# Side-chain swaps in a minibinder against a bacterial DUF6933 domain-containing protein

Target sequence: MIFRLTQKLAKKVKLPKLQALPTGQNPFIDWTAHLFRAERAQYIIVTNTASLYSLIMHGRGITDDNELIQRTLAFMREYMVDDGCEFLYRRLIAPDSGIVTFAKATNRRVMGSMNELILQARFYLTERRLSVFETSQYINETPMSYLDYNNPKEAFRLLKVTE

Starting binder sequence: DDELERLVEELVAALEQQDDRSDLRRRVMALLRKILRSDDAARQFRYFMLIKDGLQIAERGGQPNLMRSLFGDPEFSAMYQAIQRAYAAAQQ

Structure prediction before any mutation:
């Protein structure tokens, strides 16, 4: 499983300088994560690199790599159960979740799309005062130019493992 | 100022009530063109986000293609990107 971190997030979880890694054959296990603020609170966005399917989490209490992994996998499972795709988690994510590789976040198009999602997440968290769970639901239904104006929820469900 | 906010509120209410779809599409486009004439990037983004929330409600409630149809329109997409870029620039 690959978590591609920005420098700010890598520092927050006490990881050394990370290297870029290529894409693998299973897009369900490739995630890019970024640290952001909304008002006085820190949040982490964890985005499926291929589909932009995103999870907004509280950053509070995540101070090392093990806590980041545990909180992300727990939230991912809970969110995907509610979103009606627990099967994808159990079959395509969970088997590879025992070994996590950290990499540097380097894909500018993905990061640009994540910044767009973060702008909207800030609105939902502060102006609408939504939970991180509700915010994740709203941003995953947003048509994205990166996806030819399909939304991340649809794009995630259409992902295929390549050979 | 106050007129624009009232028009946004009226459109959002119409989206939530799922009025005639062809009229809703036209009203969304017309209002977005009016919103883009203002010079306040934060206000433009707020009004766009309120309209987007109304479109998501309409989509869930029986208008499943309205939001997708709008985003597939090159003029709508250009306005959406312009609003987001202006807001992102103002946040720096």
């Amino acid at each position: 499983m690959i978590f591609r971190l920005t420098q700010k997030l890598a520092k927050k979880v006490k990881l050394p300088k990370l290297q870029a890694l290529p894409t693998g054959q299973n897009p369900f296990i490739d995630w890019t994560a970024h640290l952001f603020r909304a008002e006085r609170a820190q949040y982490i966005i964890v985005t499926n690199t291929a589909s932009l399917y995103s999870l907004i989490m509280h950053g509070r209490g995540i101070t090392d790599d093990n806590e980041l992994i545990q909180r992300t996998l727990a939230f991912m499972r809970e969110y995907m159960v509610d979103d009606g795709c627990e099967f994808l988690y159990r079959r395509l994510i969970a088997p590879d979740s025992g070994i996590v590789t950290f990499a540097k976040a380097t894909n500018r198009r993905v990061m640009g799309s994540m910044n767009e999602l973060i702008l909207q997440a800030r609105f939902y968290l502060t102006e609408r005062r939504l939970s991180v769970f509700e915010t994740s639901q709203y941003i995953n239904e947003t048509p994205m130019s990166y996806l030819d104006y399909n939304n991340p929820k649809e794009a995630f469900r259409l992902l295929k493992v390549t050979e | 100022d106050d007129e624009l906010e009232r028009l946004v509120e009226e459109l959002v209410a119409a989206l939530e009530q799922q009025d005639d779809r062809s009229d809703l599409r036209r009203r969304v486009m017309a209002l977005l063109r009016k919103i883009l004439r203002s010079d306040d990037a934060a206000r433009q983004f707020r009004y766009f986000m309120l309209i987007k929330d109304g479109l998501q409600i309409a989509e869930r409630g029986g208008q499943p293609n309205l939001m997708r149809s709008l985003f597939g329109d090159p003029e709508f997409s250009a306005m959406y990107q312009a609003i987001q870029r202006a807001y992102a620039a103002a946040q720096q």

The site on the target, a bacterial DUF6933 domain-containing protein, combined helical residues, including L119, Q120, F123, Y124, R128 and E141, with loop residues such as T142, P143 and Y149. The 92-residue binder faced it with helices 3, 4 and 5.

All structures and effects on binding were computed, and none was tested experimentally. Each design was made from and compared with the template, the best design so far, which was initially the starting sequence.

## 1. L7E and M67I

Introducing L7E and M67I produced no appreciable shift in predicted binding. Binder position 7, in helix 1, made no persistent target contact with either side chain. In helix 4, isoleucine rested against target P143 as methionine had, suggesting that either could cover the proline ring. The template was retained.

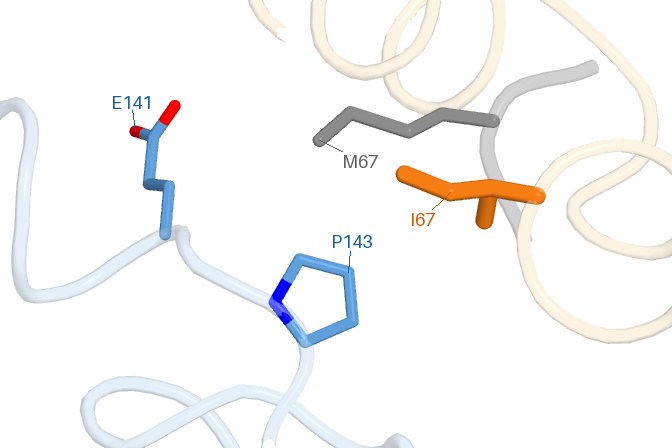
The M67I swap near target E141 and P143, with the old side chain in gray, the new one in orange and target residues in blue. These views use one predicted model apiece and draw its polar contacts as dashes; the text follows the consensus of the predictions, so the two can differ.

## 2. M67R, R68L and Y87F

With M67R, R68L and Y87F, modelled binding held steady. In helix 4, L68 lost the salt bridge to target E154, while R67 left P143, took over that bridge and hydrogen-bonded to the Y149 backbone. One arginine may thus have compensated for the other. In helix 5, F87 preserved the contact with target L119. None of the swaps was kept.

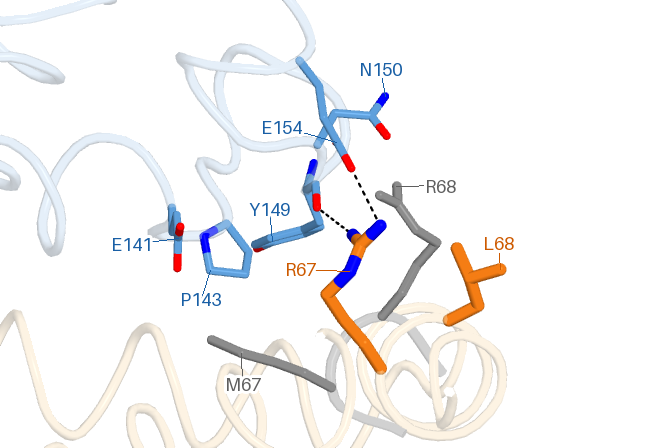
M67R and R68L with target E141, P143, Y149, N150 and E154.

## 3. K52Q, M67R and S77A

Together, K52Q, M67R and S77A left the predicted interaction about the same. Binder K52, in helix 3, had lain against target Q120 and T142 and hydrogen-bonded to Y124 and T142; glutamine bonded to Q120 instead. R67 stayed on target P143 and added a hydrogen bond to the E141 backbone, possibly offsetting those losses. A77, in helix 5, still touched target Y149. The template was unchanged.

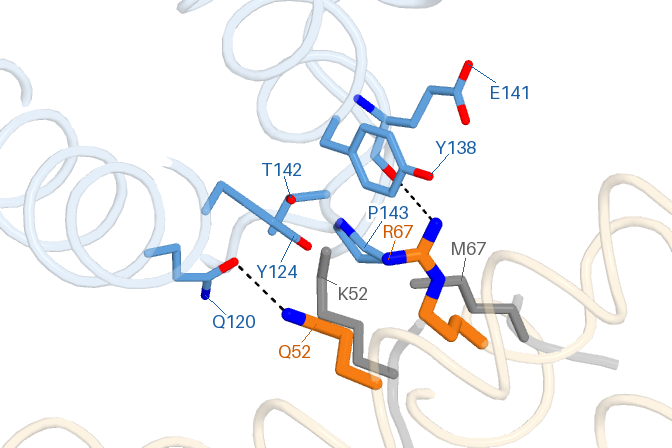
K52Q and M67R with target Q120, Y124, Y138, E141, T142 and P143.

## 4. M49K and R68K

Relative to the template, M49K with R68K was predicted to bind far worse, and both were dropped. Binder M49, in helix 3, had nestled among target Q120, F123 and Y124, while R68 paired with E154. The new complex could not be modelled reliably, so its contacts were unknown. A charge in that largely aromatic patch seemed a likelier cause than the conservative R68K, although neither swap was isolated.

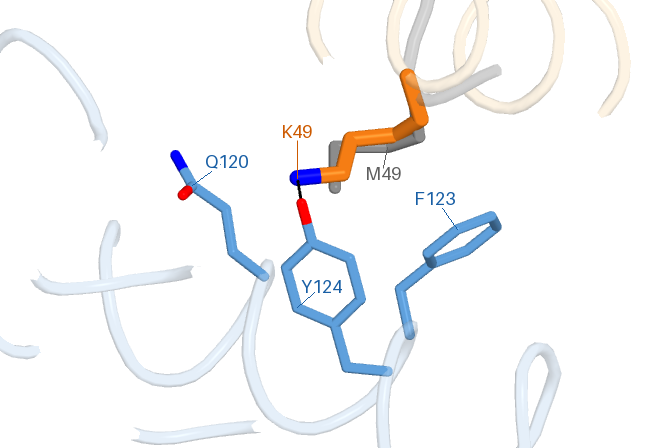
M49K with target Q120, F123 and Y124.

## 5. F45L, R60Y and Q91E

After F45L, R60Y and Q91E, computed affinity was maintained. In helix 3, F45 had contacted target L119 and Q120, whereas leucine only grazed L119. Y60 replaced the salt bridge to target E141 with a hydrogen bond and packing. In helix 5, E91 turned a faint contact with target R122 into a salt bridge. Gains and losses may have cancelled, and the template stood.

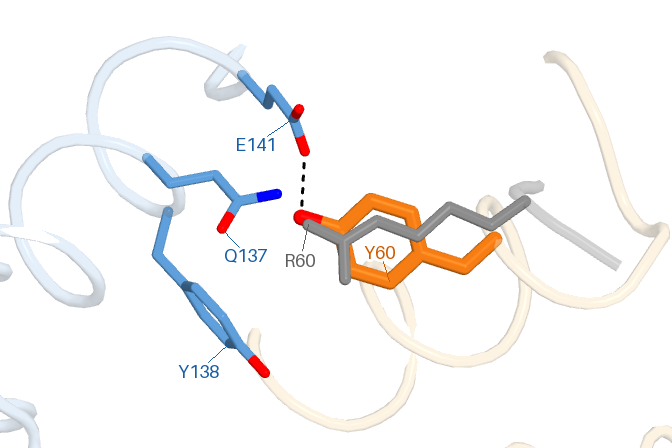
R60Y with target Q137, Y138 and E141.

## 6. R46V

For R46V, the prediction was weaker binding. The arginine, in binder helix 3, had only brushed target F123, while valine packed against it. Target Y149 also gained a contact with binder R68 and lost one with S77. These contacts did not explain the decline, and the swap was discarded.

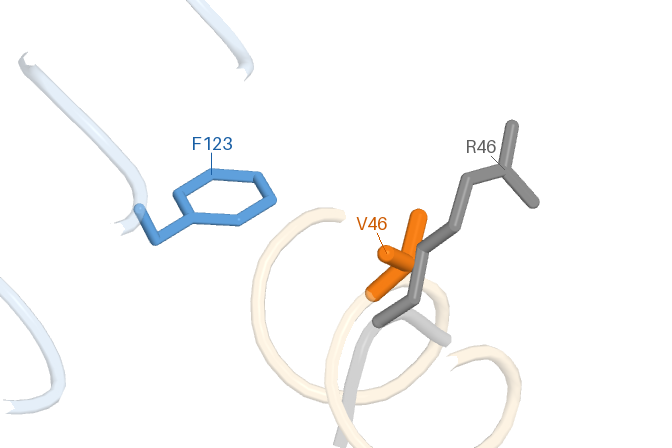
R46V beside target F123.

## 7. R60N

Introducing R60N brought no real change in expected binding. Asparagine hydrogen-bonded to target E141 in place of the salt bridge. As with tyrosine in design 5, a neutral hydrogen-bond donor appeared sufficient opposite this carboxylate. The template kept its arginine.

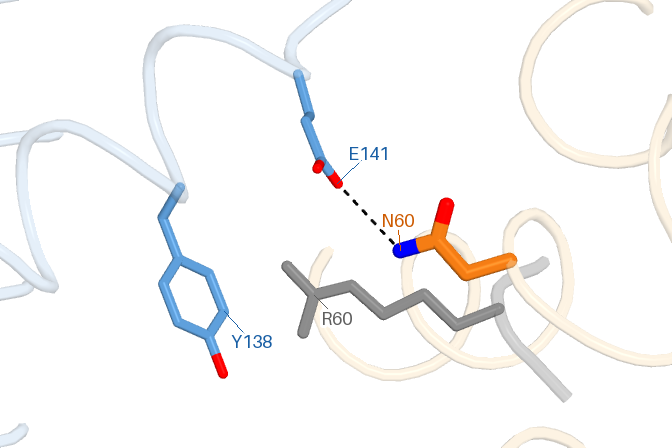
R60N with target Y138 and E141.

## 8. F45M, D53T and Q81N

With F45M, D53T and Q81N, modelled binding deteriorated. Binder D53, in helix 3, had formed a salt bridge with target R128 and a hydrogen bond with Y124; threonine instead hydrogen-bonded to R128 and touched Y138. M45 held target L119 but lost Q120, and N81, in helix 5, gave up only marginal contacts. Losing the charge pair was a plausible cause, though not separable from the other swaps. None was carried forward.

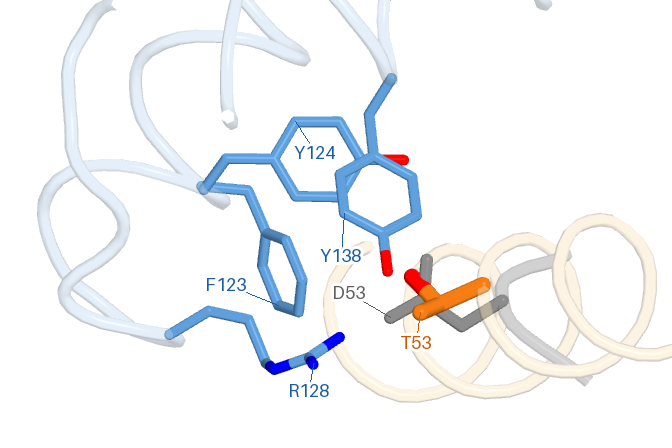
D53T with target F123, Y124, R128 and Y138.

## 9. Y80H

Y80H left the predicted interaction essentially as it was. The tyrosine, in binder helix 5, had hydrogen-bonded to target Q120, which the shorter histidine scarcely reached. Binder Q84 also lost its bond to Q120, suggesting that neither bond was essential. The swap was not adopted.

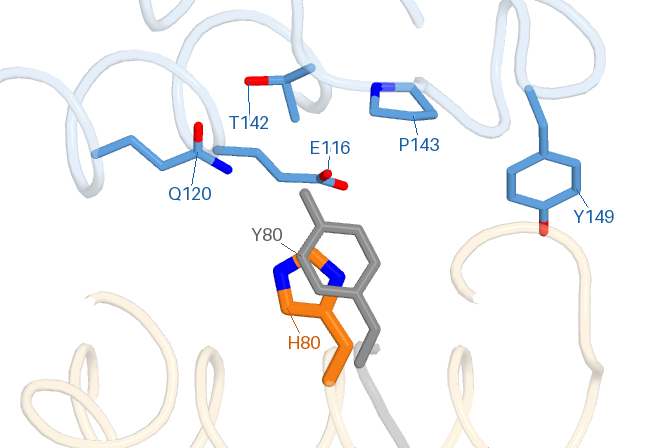
Y80H with target E116, Q120, T142, P143 and Y149.

## 10. Q84S

Compared with the template, Q84S was predicted to bind better. Serine, in helix 5, gave up the glutamine's hydrogen bond to target Q120 and only skimmed L119, while binder Y80 gained packing against target E116. A smaller residue may have let the helix settle more favorably. This design became the template.

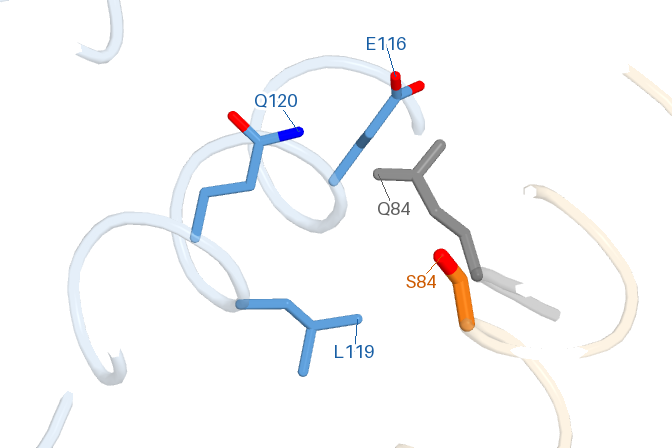
Q84S with target E116, L119 and Q120.

## 11. G72A

After G72A, computed affinity improved. The glycine, in binder helix 4, had made little contact with target Y149, whereas alanine set a methyl group against it. The added nonpolar contact probably helped, as may alanine's greater helix propensity. G72A joined Q84S in the template.

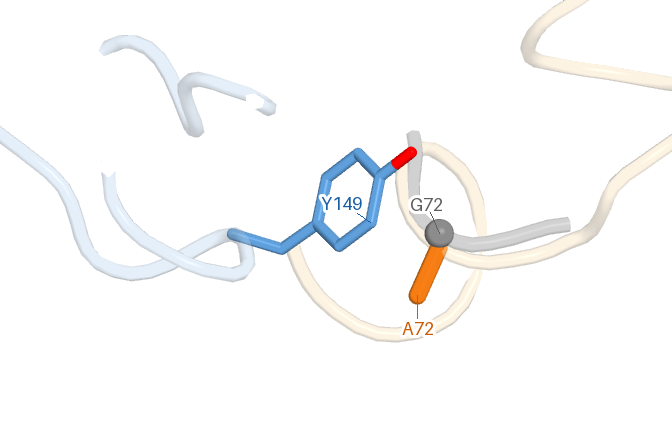
G72A beside target Y149.

## 12. F45Y, R46S and Q91L

For F45Y, R46S and Q91L, the prediction was stronger binding. Like their counterparts in the current template, Y45 lay against target L119 and F123, and S46 against F123. L91 exchanged a hydrogen bond to target R122 for packing. Nearby, binder K52 gained a hydrogen bond to the target Y138 backbone, and binder D53 and Q56 gained packing with target Y138 and E141, respectively. Helix 3 may have seated better, but no single swap could be credited. All three were kept.

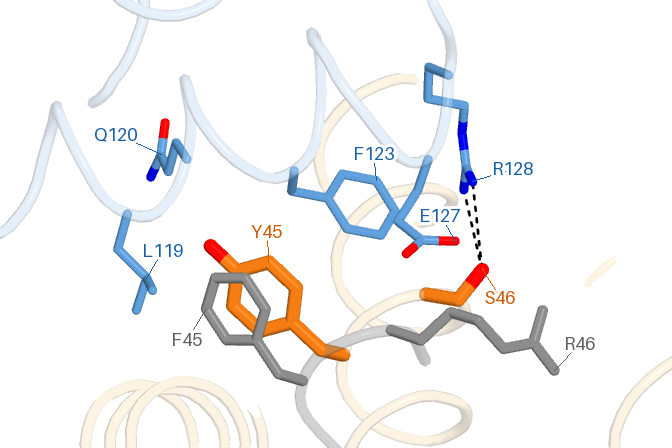
F45Y and R46S with target L119, Q120, F123, E127 and R128.

## 13. F71M

Introducing F71M caused a large decline in predicted binding. The phenylalanine, in binder helix 4, had rested on target P143; methionine touched both P143 and Y149. However, binder K52 and R68 lost hydrogen bonds to the target backbone at Y138 and D148, although R68 gained a salt bridge to E154. A rigid aromatic ring may have suited the proline better than a flexible chain. F71 was retained.

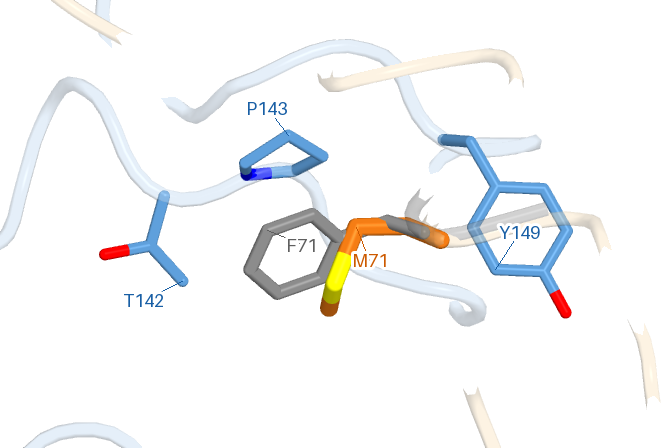
F71M with target T142, P143 and Y149.

## 14. L50S and G62K

With L50S and G62K, modelled binding improved. In helix 3, leucine had hardly engaged target R128, whereas serine hydrogen-bonded to it. Binder position 62, in a loop, had no stable target contact before or after. The new bond offered the simplest explanation, although an indirect effect of K62 could not be excluded. Both swaps entered the template.

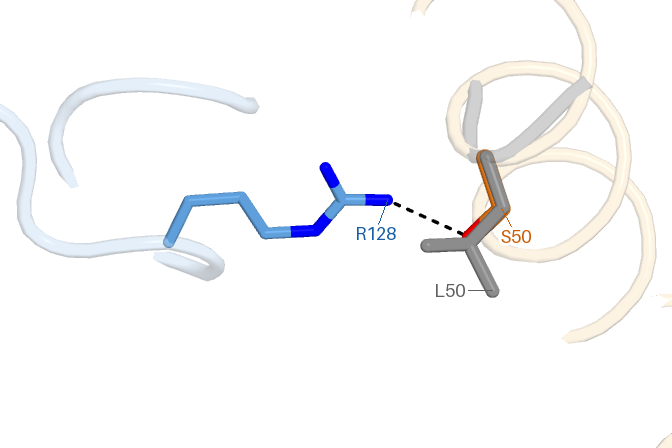
L50S beside target R128.

## 15. K52Y

K52Y greatly weakened the predicted interaction and was not kept. Tyrosine preserved the lysine's contacts with target T142 but lost the packing on Q120 and the hydrogen bonds to Y124 and the Y138 backbone. Because glutamine had been tolerated alongside other swaps in design 3, the ring's bulk seemed a likelier cause than loss of charge alone.

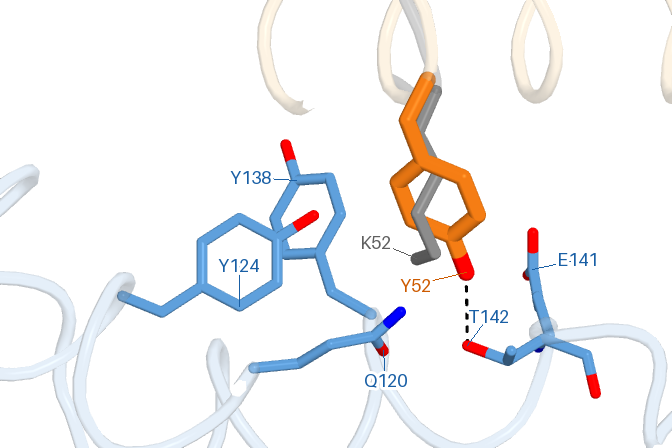
K52Y with target Q120, Y124, Y138, E141 and T142.

## The best design and the target's preferences

Design 14 was the best overall and was predicted to bind far better than the start. It carried F45Y, R46S, L50S, G62K, G72A, Q84S and Q91L.

Final binder sequence: DDELERLVEELVAALEQQDDRSDLRRRVMALLRKILRSDDAARQYSYFMSIKDGLQIAERGKQPNLMRSLFADPEFSAMYQAISRAYAAALQ

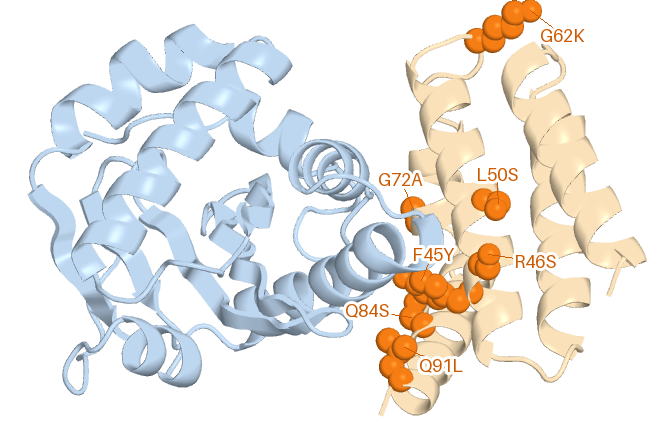
The whole final complex, with the target in pale blue, the binder in pale orange and side chains that differ from the start as orange spheres.

The predictions favored an interface centered on binder helix 3. There, an aromatic residue at 45 and methionine at 49 covered target L119, F123 and Y124, supported by Y87 from helix 5. A slender lysine at 52 reached target Y124, Y138 and T142, while aspartate at 53 and serine at 50 engaged target R128. On helix 4, the models favored phenylalanine at 71 against target P143 and alanine at 72 against Y149, and on helix 5, a small serine at 84.

Binder positions 60 and 67 were more permissive, accepting several hydrogen-bond donors at 60 and nonpolar residues or arginine at 67. The predictions argued against tyrosine at 52, methionine at 71 and valine at 46 and, less certainly because other swaps accompanied them, against placing a charge at 49 or removing the one at 53.